# Nanobody variants against DWA2

The nanobody covers a surface of strands and loops on Arabidopsis thaliana DWA2, a WD repeat-containing protein, where exposed aromatic rings lie among charged and small polar side chains.

Target sequence: MQGGSSGIGYGLKYQARCISDVKADRDHTSFLTGTLSLKEENEVHLLRLSSGGSELLCEGLFSHPNEIWDLASSPFDQRIFSTVFSTGDSYGAAIWQIPEPYGQSNSSTLECVASLDAHVGKINCVLWCPSGNSDKLISMDEQNLVFWSLDSSKKSAEVLSKESAGMRHSLSGGAWNPHDVNSVAATSESSIQFWDLRTMKKNNSIERAHVRNVDYNLKREHILVSADDESGIHLWDLRKTKFPVQELPGHTHWTWAVRCNPEYEELILSVGTDSAVNLWFASASSEHKTSESPVEASRQRVNPLLNSYTDYEDSVYGLAWSSREPWIFASLSYDGRVVIESVKPFLPRR

Starting nanobody: QLQLVESGGGLVQAGGSLRLSCTASGNTYEMGWFRQGPGKEREFVAQISPSGGSTYYADSVKGRFTISRDNAKNTLYLQMNSLKSEDTAVYYCAAEGGMHGLDYWGKGTRVTVSS

Backbone model:
Amino acid sequence: MQGGSSGIGYGLKYQARCISDVKADRDHTSFLTGTLSLKEENEVHLLRLSSGGSELLCEGLFSHPNEIWDLASSPFDQRIFSTVFSTGDSYGAAIWQIPEPYGQSNSSTLECVASLDAHVGKINCVLWCPSGNSDKLISMDEQNLVFWSLDSSKKSAEVLSKESAGMRHSLSGGAWNPHDVNSVAATSESSIQFWDLRTMKKNNSIERAHVRNVDYNLKREHILVSADDESGIHLWDLRKTKFPVQELPGHTHWTWAVRCNPEYEELILSVGTDSAVNLWFASASSEHKTSESPVEASRQRVNPLLNSYTDYEDSVYGLAWSSREPWIFASLSYDGRVVIESVKPFLPRR
Amino acid sequence: QLQLVESGGGLVQAGGSLRLSCTASGNTYEMGWFRQGPGKEREFVAQISPSGGSTYYADSVKGRFTISRDNAKNTLYLQMNSLKSEDTAVYYCAAEGGMHGLDYWGKGTRVTVSS
Repeated sequence: MQGGSSGIGYGLKYQARCISDVKADRDHTSFLTGTLSLKEENEVHLLRLSSGGSELLCEGLFSHPNEIWDLASSPFDQRIFSTVFSTGDSYGAAIWQIPEPYGQSNSSTLECVASLDAHVGKINCVLWCPSGNSDKLISMDEQNLVFWSLDSSKKSAEVLSKESAGMRHSLSGGAWNPHDVNSVAATSESSIQFWDLRTMKKNNSIERAHVRNVDYNLKREHILVSADDESGIHLWDLRKTKFPVQELPGHTHWTWAVRCNPEYEELILSVGTDSAVNLWFASASSEHKTSESPVEASRQRVNPLLNSYTDYEDSVYGLAWSSREPWIFASLSYDGRVVIESVKPFLPRR
Repeated sequence: QLQLVESGGGLVQAGGSLRLSCTASGNTYEMGWFRQGPGKEREFVAQISPSGGSTYYADSVKGRFTISRDNAKNTLYLQMNSLKSEDTAVYYCAAEGGMHGLDYWGKGTRVTVSS
């Protein structure tokens, strides 16, 4: 009907900060998102892309008592997800179960499976182990990592270990290494730290201020992508972390999040406080040839920005690829607007 | 850690104007103004995005108040025009330093609107 690259939209009634791919939904491309209402009860929306791909349908609408600042769907069970939420002067985290029947327009009460209550500080995020049949979780506050085992049958979460990052480190988030389930990257005020979950010790770090978000490349075992407030987007080869292997410009304001595509290893999305989503083509081996002339190499350089999606009216904070349809992504701006886009026109040839 | 200091409060006649400022000691994401009148709960006044491009207002202040920020100075402003006696309150600056929402608060600055 309308020309161009207009996406499929869905509006939340309230401000919102987080969106997650329902990776375990094998039948539909689905997302979970939650709201930030101060005056009203908050909501979790289960959204499904229609079979024709023309609209985004709300298949579940659930009450949540508090503002939702982070949300993550379990990679192993489409009914299970975590929230990080406000509790007055602090933040809590809990694991929830969507009531059956899953995916019917249902506004029933969510069942709390477990509370993640081993933190003294405010919880920033919950990370799910990305592979295996693991019920393992990491939660982080500014000073501590807590490693959990979730037992769904007993509706409990057990602390396996807890460790301080040190008083001079303020943890802000992280990512679980999909190529090594014993390794987690944690972002802090001054560094990206790499933790070994078997020992609960830091075994490497990259010194870098104000890193907002990191993500592992699912196809390139040693590649990590980082976004920060000052220098945009950096790709790191974790075998040699002294310098990044590639830099991307990021955004005209702060880059909030970066996400590697789960199937197309060169594709990276970023979102920012400039109200944009940027699609990047990133080749970790883009300097494969020892350039004979720096001037000639720079003249032949391919522009890494494939597209910029700018039809947003507020900062874009939420970003998720669809694992089921890896050319589909969802974005979420702070005003509560969810947008679905396809990157099929930009897919690598061959 | 992140510190917020408000200034610019005072006594003003109804129909008058006042400009509040809030200086932050570091980078801030979302920022806003809240107020607490005598015997009332704290209420939202206005909020502004990190880049300054998007603003939100309570219905009671729309058209009269303007929120703005100067990111080079880490300073938030509230321009208050056409003041009414019901605007009398302690005004608080709030900011997001990271993933925690508006977790950092100033001590407030008092605004009194006399009739």

Numbering is sequential along each chain, not by an antibody scheme. All structures and all gains, losses and neutral effects are computational estimates, not measurements. Mutations are always in the binder, and each variant is compared with the template, the best design so far, initially the starting nanobody.

## E30->V + Q47->S + G101->M

Binder E30 hydrogen-bonds to target Y317, Q47 to target Y334, and the G101 backbone to target Y91. What happens when all three change?

Result: Computed binding goes down sharply, and the template stays. The binder cannot be placed reliably, so contacts cannot show which mutation is responsible.

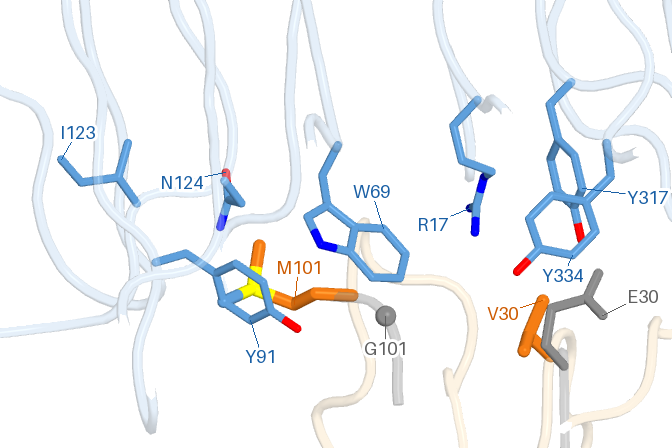
G101->M and E30->V near target Y91, Y317 and Y334, with old side chains gray, new ones orange and target residues blue. In every panel, a dashed line is a polar contact in that particular model; only those that persist from model to model count as bonds in the text.

## Q47->S + S51->T + H100->W

Binder Q47 bonds to target Y334, S51 contacts target H253 and T273, and H100 lies against target Y91, K122 and N124. How do these replacements fare?

Result: Predicted binding is essentially unchanged, and the template stays. The tryptophan reaches target W69 and V84, while binder S47 and T51 make little contact. Gains and losses may cancel.

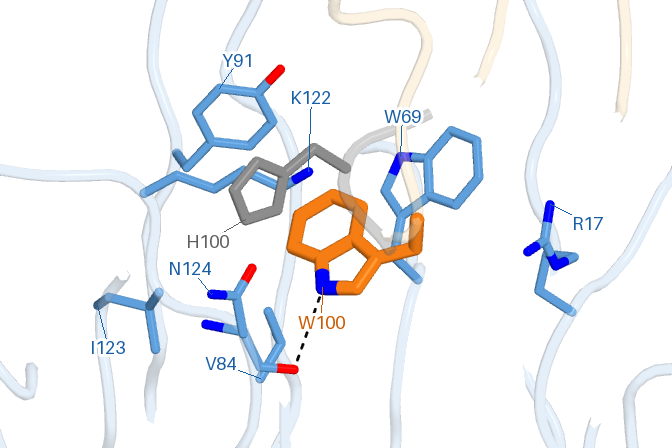
H100->W among target W69, V84, Y91, K122 and N124.

## N27->R + Q47->R + M99->S

Binder N27 rests on target W254, Q47 bonds to target Y334, and M99 lies against target W256. What do two arginines and a serine do?

Result: Predicted binding is improved, and this variant becomes the template. Binder R27 forms salt bridges with target D229 and E230, despite the like charge of target R212 nearby. Binder R47 lies against target Y334, and S99 only grazes the target. The new charge pairs plausibly help, although this variant cannot separate the three mutations.

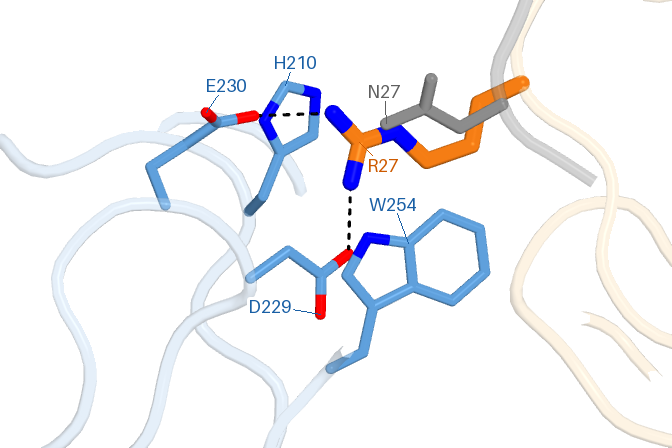
N27->R beside target H210, D229, E230 and W254.

## R27->E + R47->Q + S99->M

Binder R27 pairs with target D229 and E230, R47 contacts target Y334, and S99 skims target K122 and N124. What if position 27 reverses charge while the others revert?

Result: The combination is predicted to be severely damaging and is dropped. No dependable pose emerges, but glutamate would plausibly be repelled by the target's acidic pair.

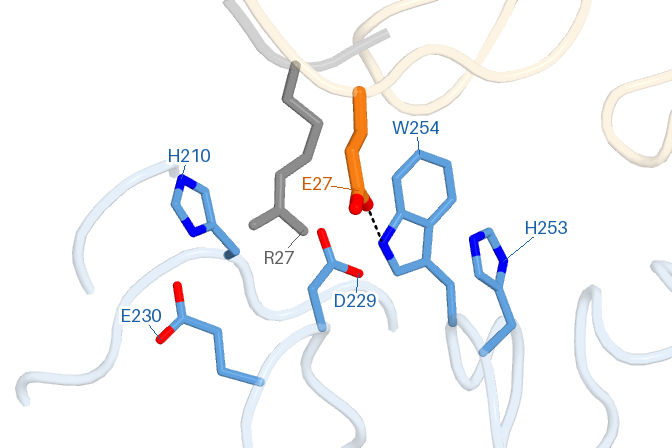
R27->E near target D229, E230 and W254.

## R47->Q + P50->E + S99->M

Binder P50 sits against target W254 and T273. How does glutamate fare there, alongside the same two reversions?

Result: Computed binding falls steeply, leaving the template in place. The pose is uncertain. A charged, flexible residue may suit this spot less than compact proline, but the reversions could contribute.

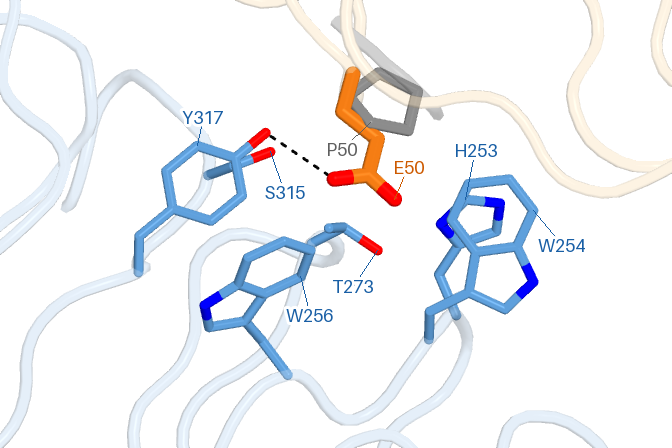
P50->E near target H253, W254 and T273.

## R27->T + R47->Q + S99->M

Besides its salt bridges, binder R27 touches target H210 and W254. What does a small, neutral threonine do, again with both reversions?

Result: Predicted binding is greatly reduced, and the variant is set aside. There is no trustworthy pose to inspect. Threonine cannot form salt bridges, which may explain part of the loss.

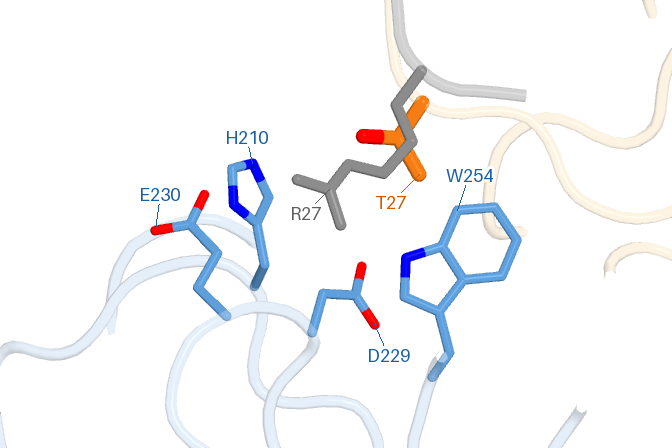
R27->T beside target H210, D229, E230 and W254.

## R47->Q + P50->H + S99->M

With those reversions once more, what if histidine replaces binder P50 against target W254 and T273?

Result: The template stays, as computed binding drops far below it. The binder finds no well-defined placement. Proline's shape may matter, but neither replacement is tested apart from the reversions.

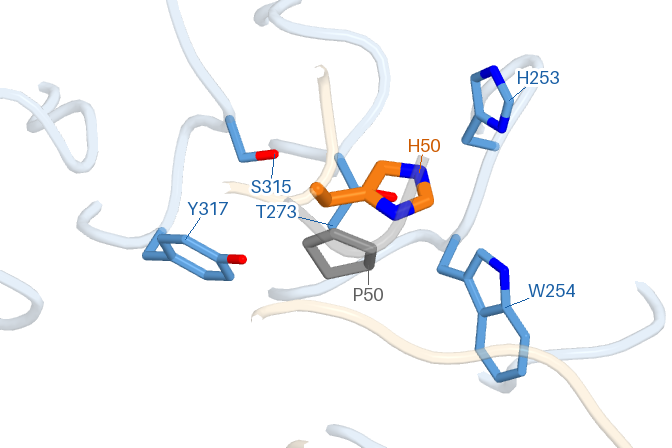
P50->H near target H253, W254 and T273.

## G98->W

Binder G98, in the third antigen-binding loop, only brushes target R212. What follows when the smallest residue becomes the largest?

Result: The mutation is predicted to be strongly advantageous and joins the template. Binder W98 lies against target S170, S172, S188, E189, H210, V211 and R212. It hydrogen-bonds to target S172 and the S170 backbone, and its own backbone bonds to target R212. The broad ring probably fills space that glycine leaves empty.

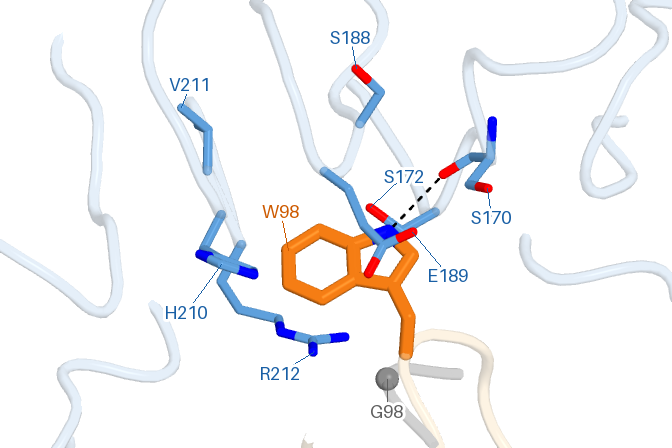
G98->W among target S170, S172, E189, H210 and R212.

## S49->L

Binder S49 makes only glancing contact with target D314 and S315. How does a larger, hydrophobic side chain fare?

Result: Computed binding goes down a long way, so serine stays. The leucine contacts target Y334, while binder E30 trades its bond to target Y317 for target R17 and Y334, and binder R27 leaves target W254. Leucine seems to fit this polar spot poorly and shift the surrounding interface.

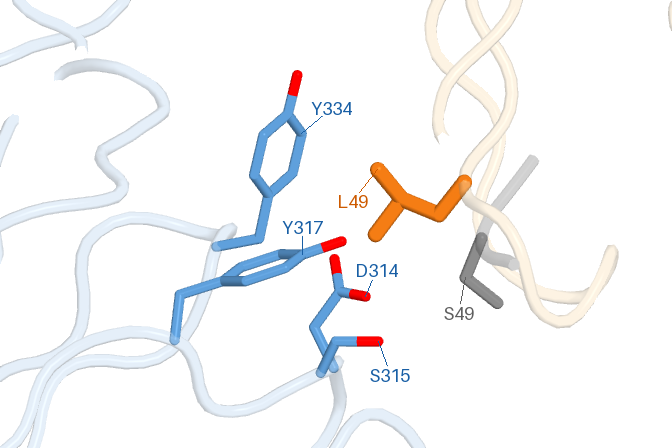
S49->L near target D314, S315, Y317 and Y334.

## L102->Y

Binder L102 lightly touches target W69 and Y91. What does an aromatic ring do here?

Result: Predicted binding is reduced, and leucine is kept. The tyrosine makes little contact itself. Some contacts appear elsewhere, but binder Y29 loses target R212, and binder S99 loses a hydrogen bond to target E142. The cost may therefore be indirect.

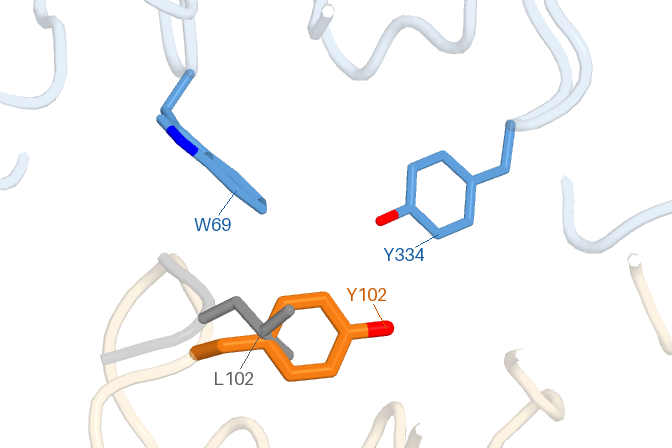
L102->Y near target W69 and Y334.

## S49->N

Binder S49 still sits at the edge of contact with target D314 and S315. What does a polar amide do in its place?

Result: Computed binding goes up, and N49 enters the template. It hydrogen-bonds to target S315 and the backbone of target T273, although binder W98 loses its bond to target S172. Asparagine is close to leucine in size, so the likely advantage is polar groups that reach farther than serine's hydroxyl.

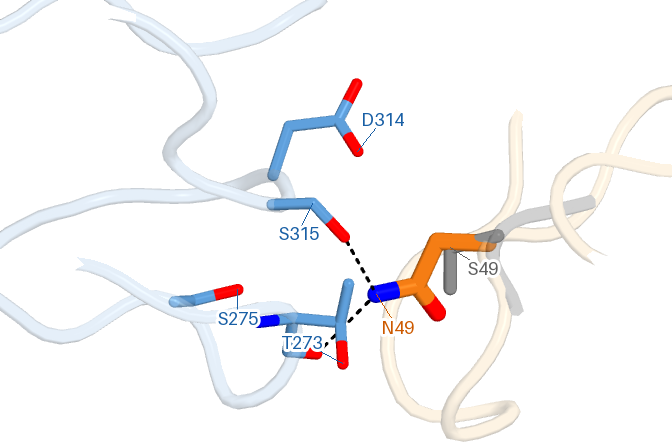
S49->N among target T273, S275, D314 and S315.

## R27->I

Binder R27 contacts target H210 and W254 and pairs with target D229 and E230. What happens when this residue alone becomes isoleucine?

Result: The change is predicted to be damaging, so arginine remains. Isoleucine keeps only the contact with target W254. This single mutation supports the idea that arginine's reach and charge add something hydrophobic contact does not replace.

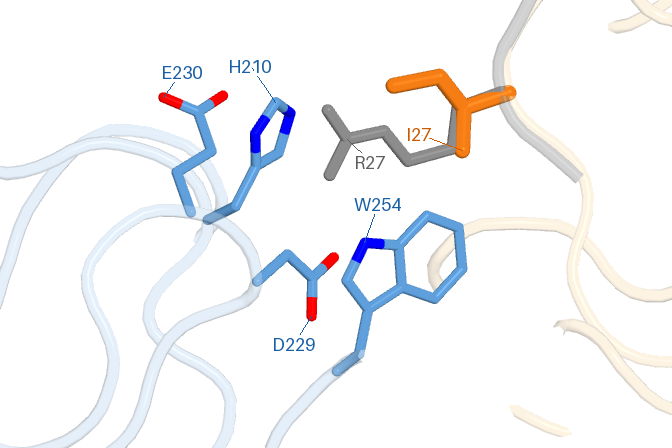
R27->I beside target H210, D229, E230 and W254.

## N49->L + S51->T

Binder N49 and S51 both bond to the backbone of target T273, and they also contact target S315 and H253, respectively. How do leucine and threonine compare?

Result: Predicted binding is much reduced, and neither mutation is kept. Binder L49 meets target Y334 and binder T51 rests on target H253 and T273, but the hydrogen bonds from both positions disappear. Leucine is the likelier cause, since binder E30 and R27 shift just as they do with S49->L alone.

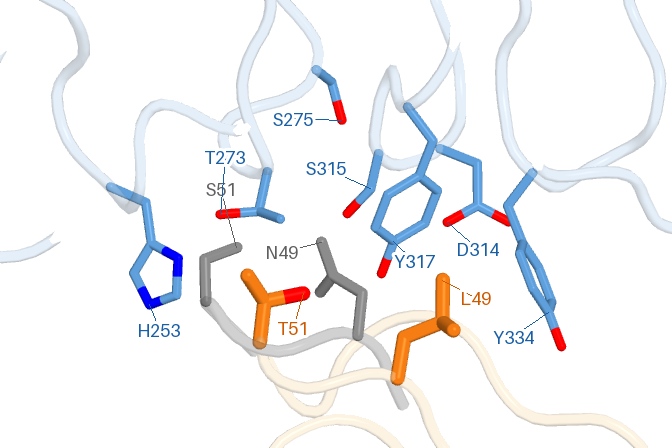
N49->L + S51->T near target H253, T273, S315 and Y334.

## W98->N

Binder W98 spans the target patch that includes S170, E189, H210 and R212. What does a smaller, polar residue do there?

Result: A large fall in computed binding leaves tryptophan in place. Asparagine hydrogen-bonds to target E189 and R212 but covers much less of the patch. Together with the glycine comparison, this suggests that filling the space matters more here than hydrogen bonding alone.

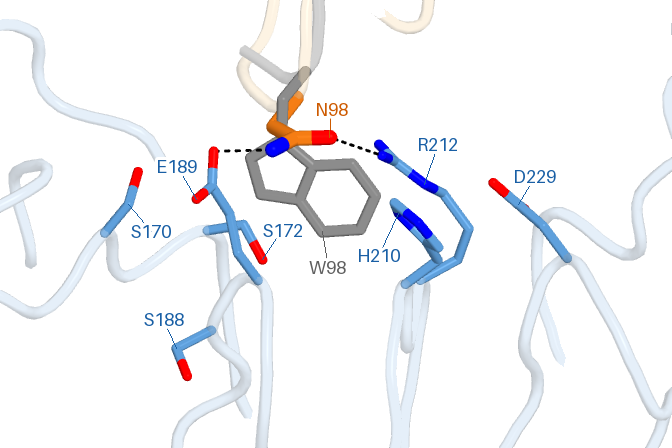
W98->N among target S170, E189, H210 and R212.

## What the target asks of a binder

The best design carries N27->R + Q47->R + S49->N + G98->W + M99->S, and its predicted binding is far better than that of the start, with a confidently modelled interface.

Final sequence: QLQLVESGGGLVQAGGSLRLSCTASGRTYEMGWFRQGPGKEREFVARINPSGGSTYYADSVKGRFTISRDNAKNTLYLQMNSLKSEDTAVYYCAAEGWSHGLDYWGKGTRVTVSS

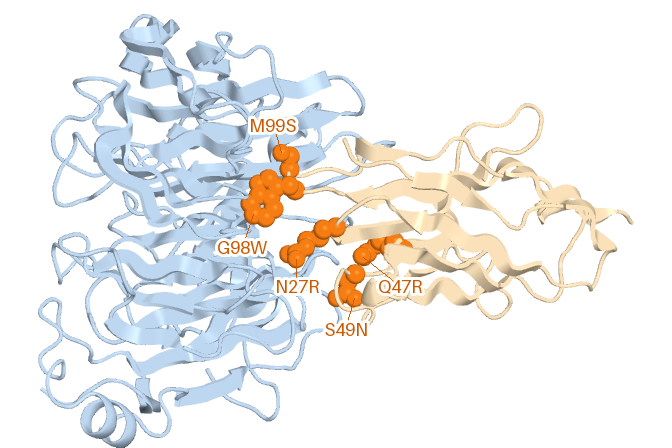
The final complex, with the target pale blue, the binder pale orange and side chains that differ from the start as orange spheres.

The predictions favor a large aromatic side chain at binder position 98, covering the target patch around S170, E189 and R212. They favor a long, positive one at 27, reaching target D229 and E230, and a polar amide at 49, bonding to target T273 and S315.

In the final model, binder R47 pairs with target D314 and binder S99 bonds to target E142, though neither is tested alone. Unchanged residues also support the interface: binder Y29 and P50 lie against target W254, binder E30 bonds to target Y317, and binder E96 and D103 pair with target R17 and K122, respectively.

The predictions disfavor glycine or asparagine at binder position 98, leucine at 49, isoleucine at 27 and tyrosine at 102. Glutamate or threonine at 27 and replacements for P50 also look risky, though that evidence comes only from combined mutations.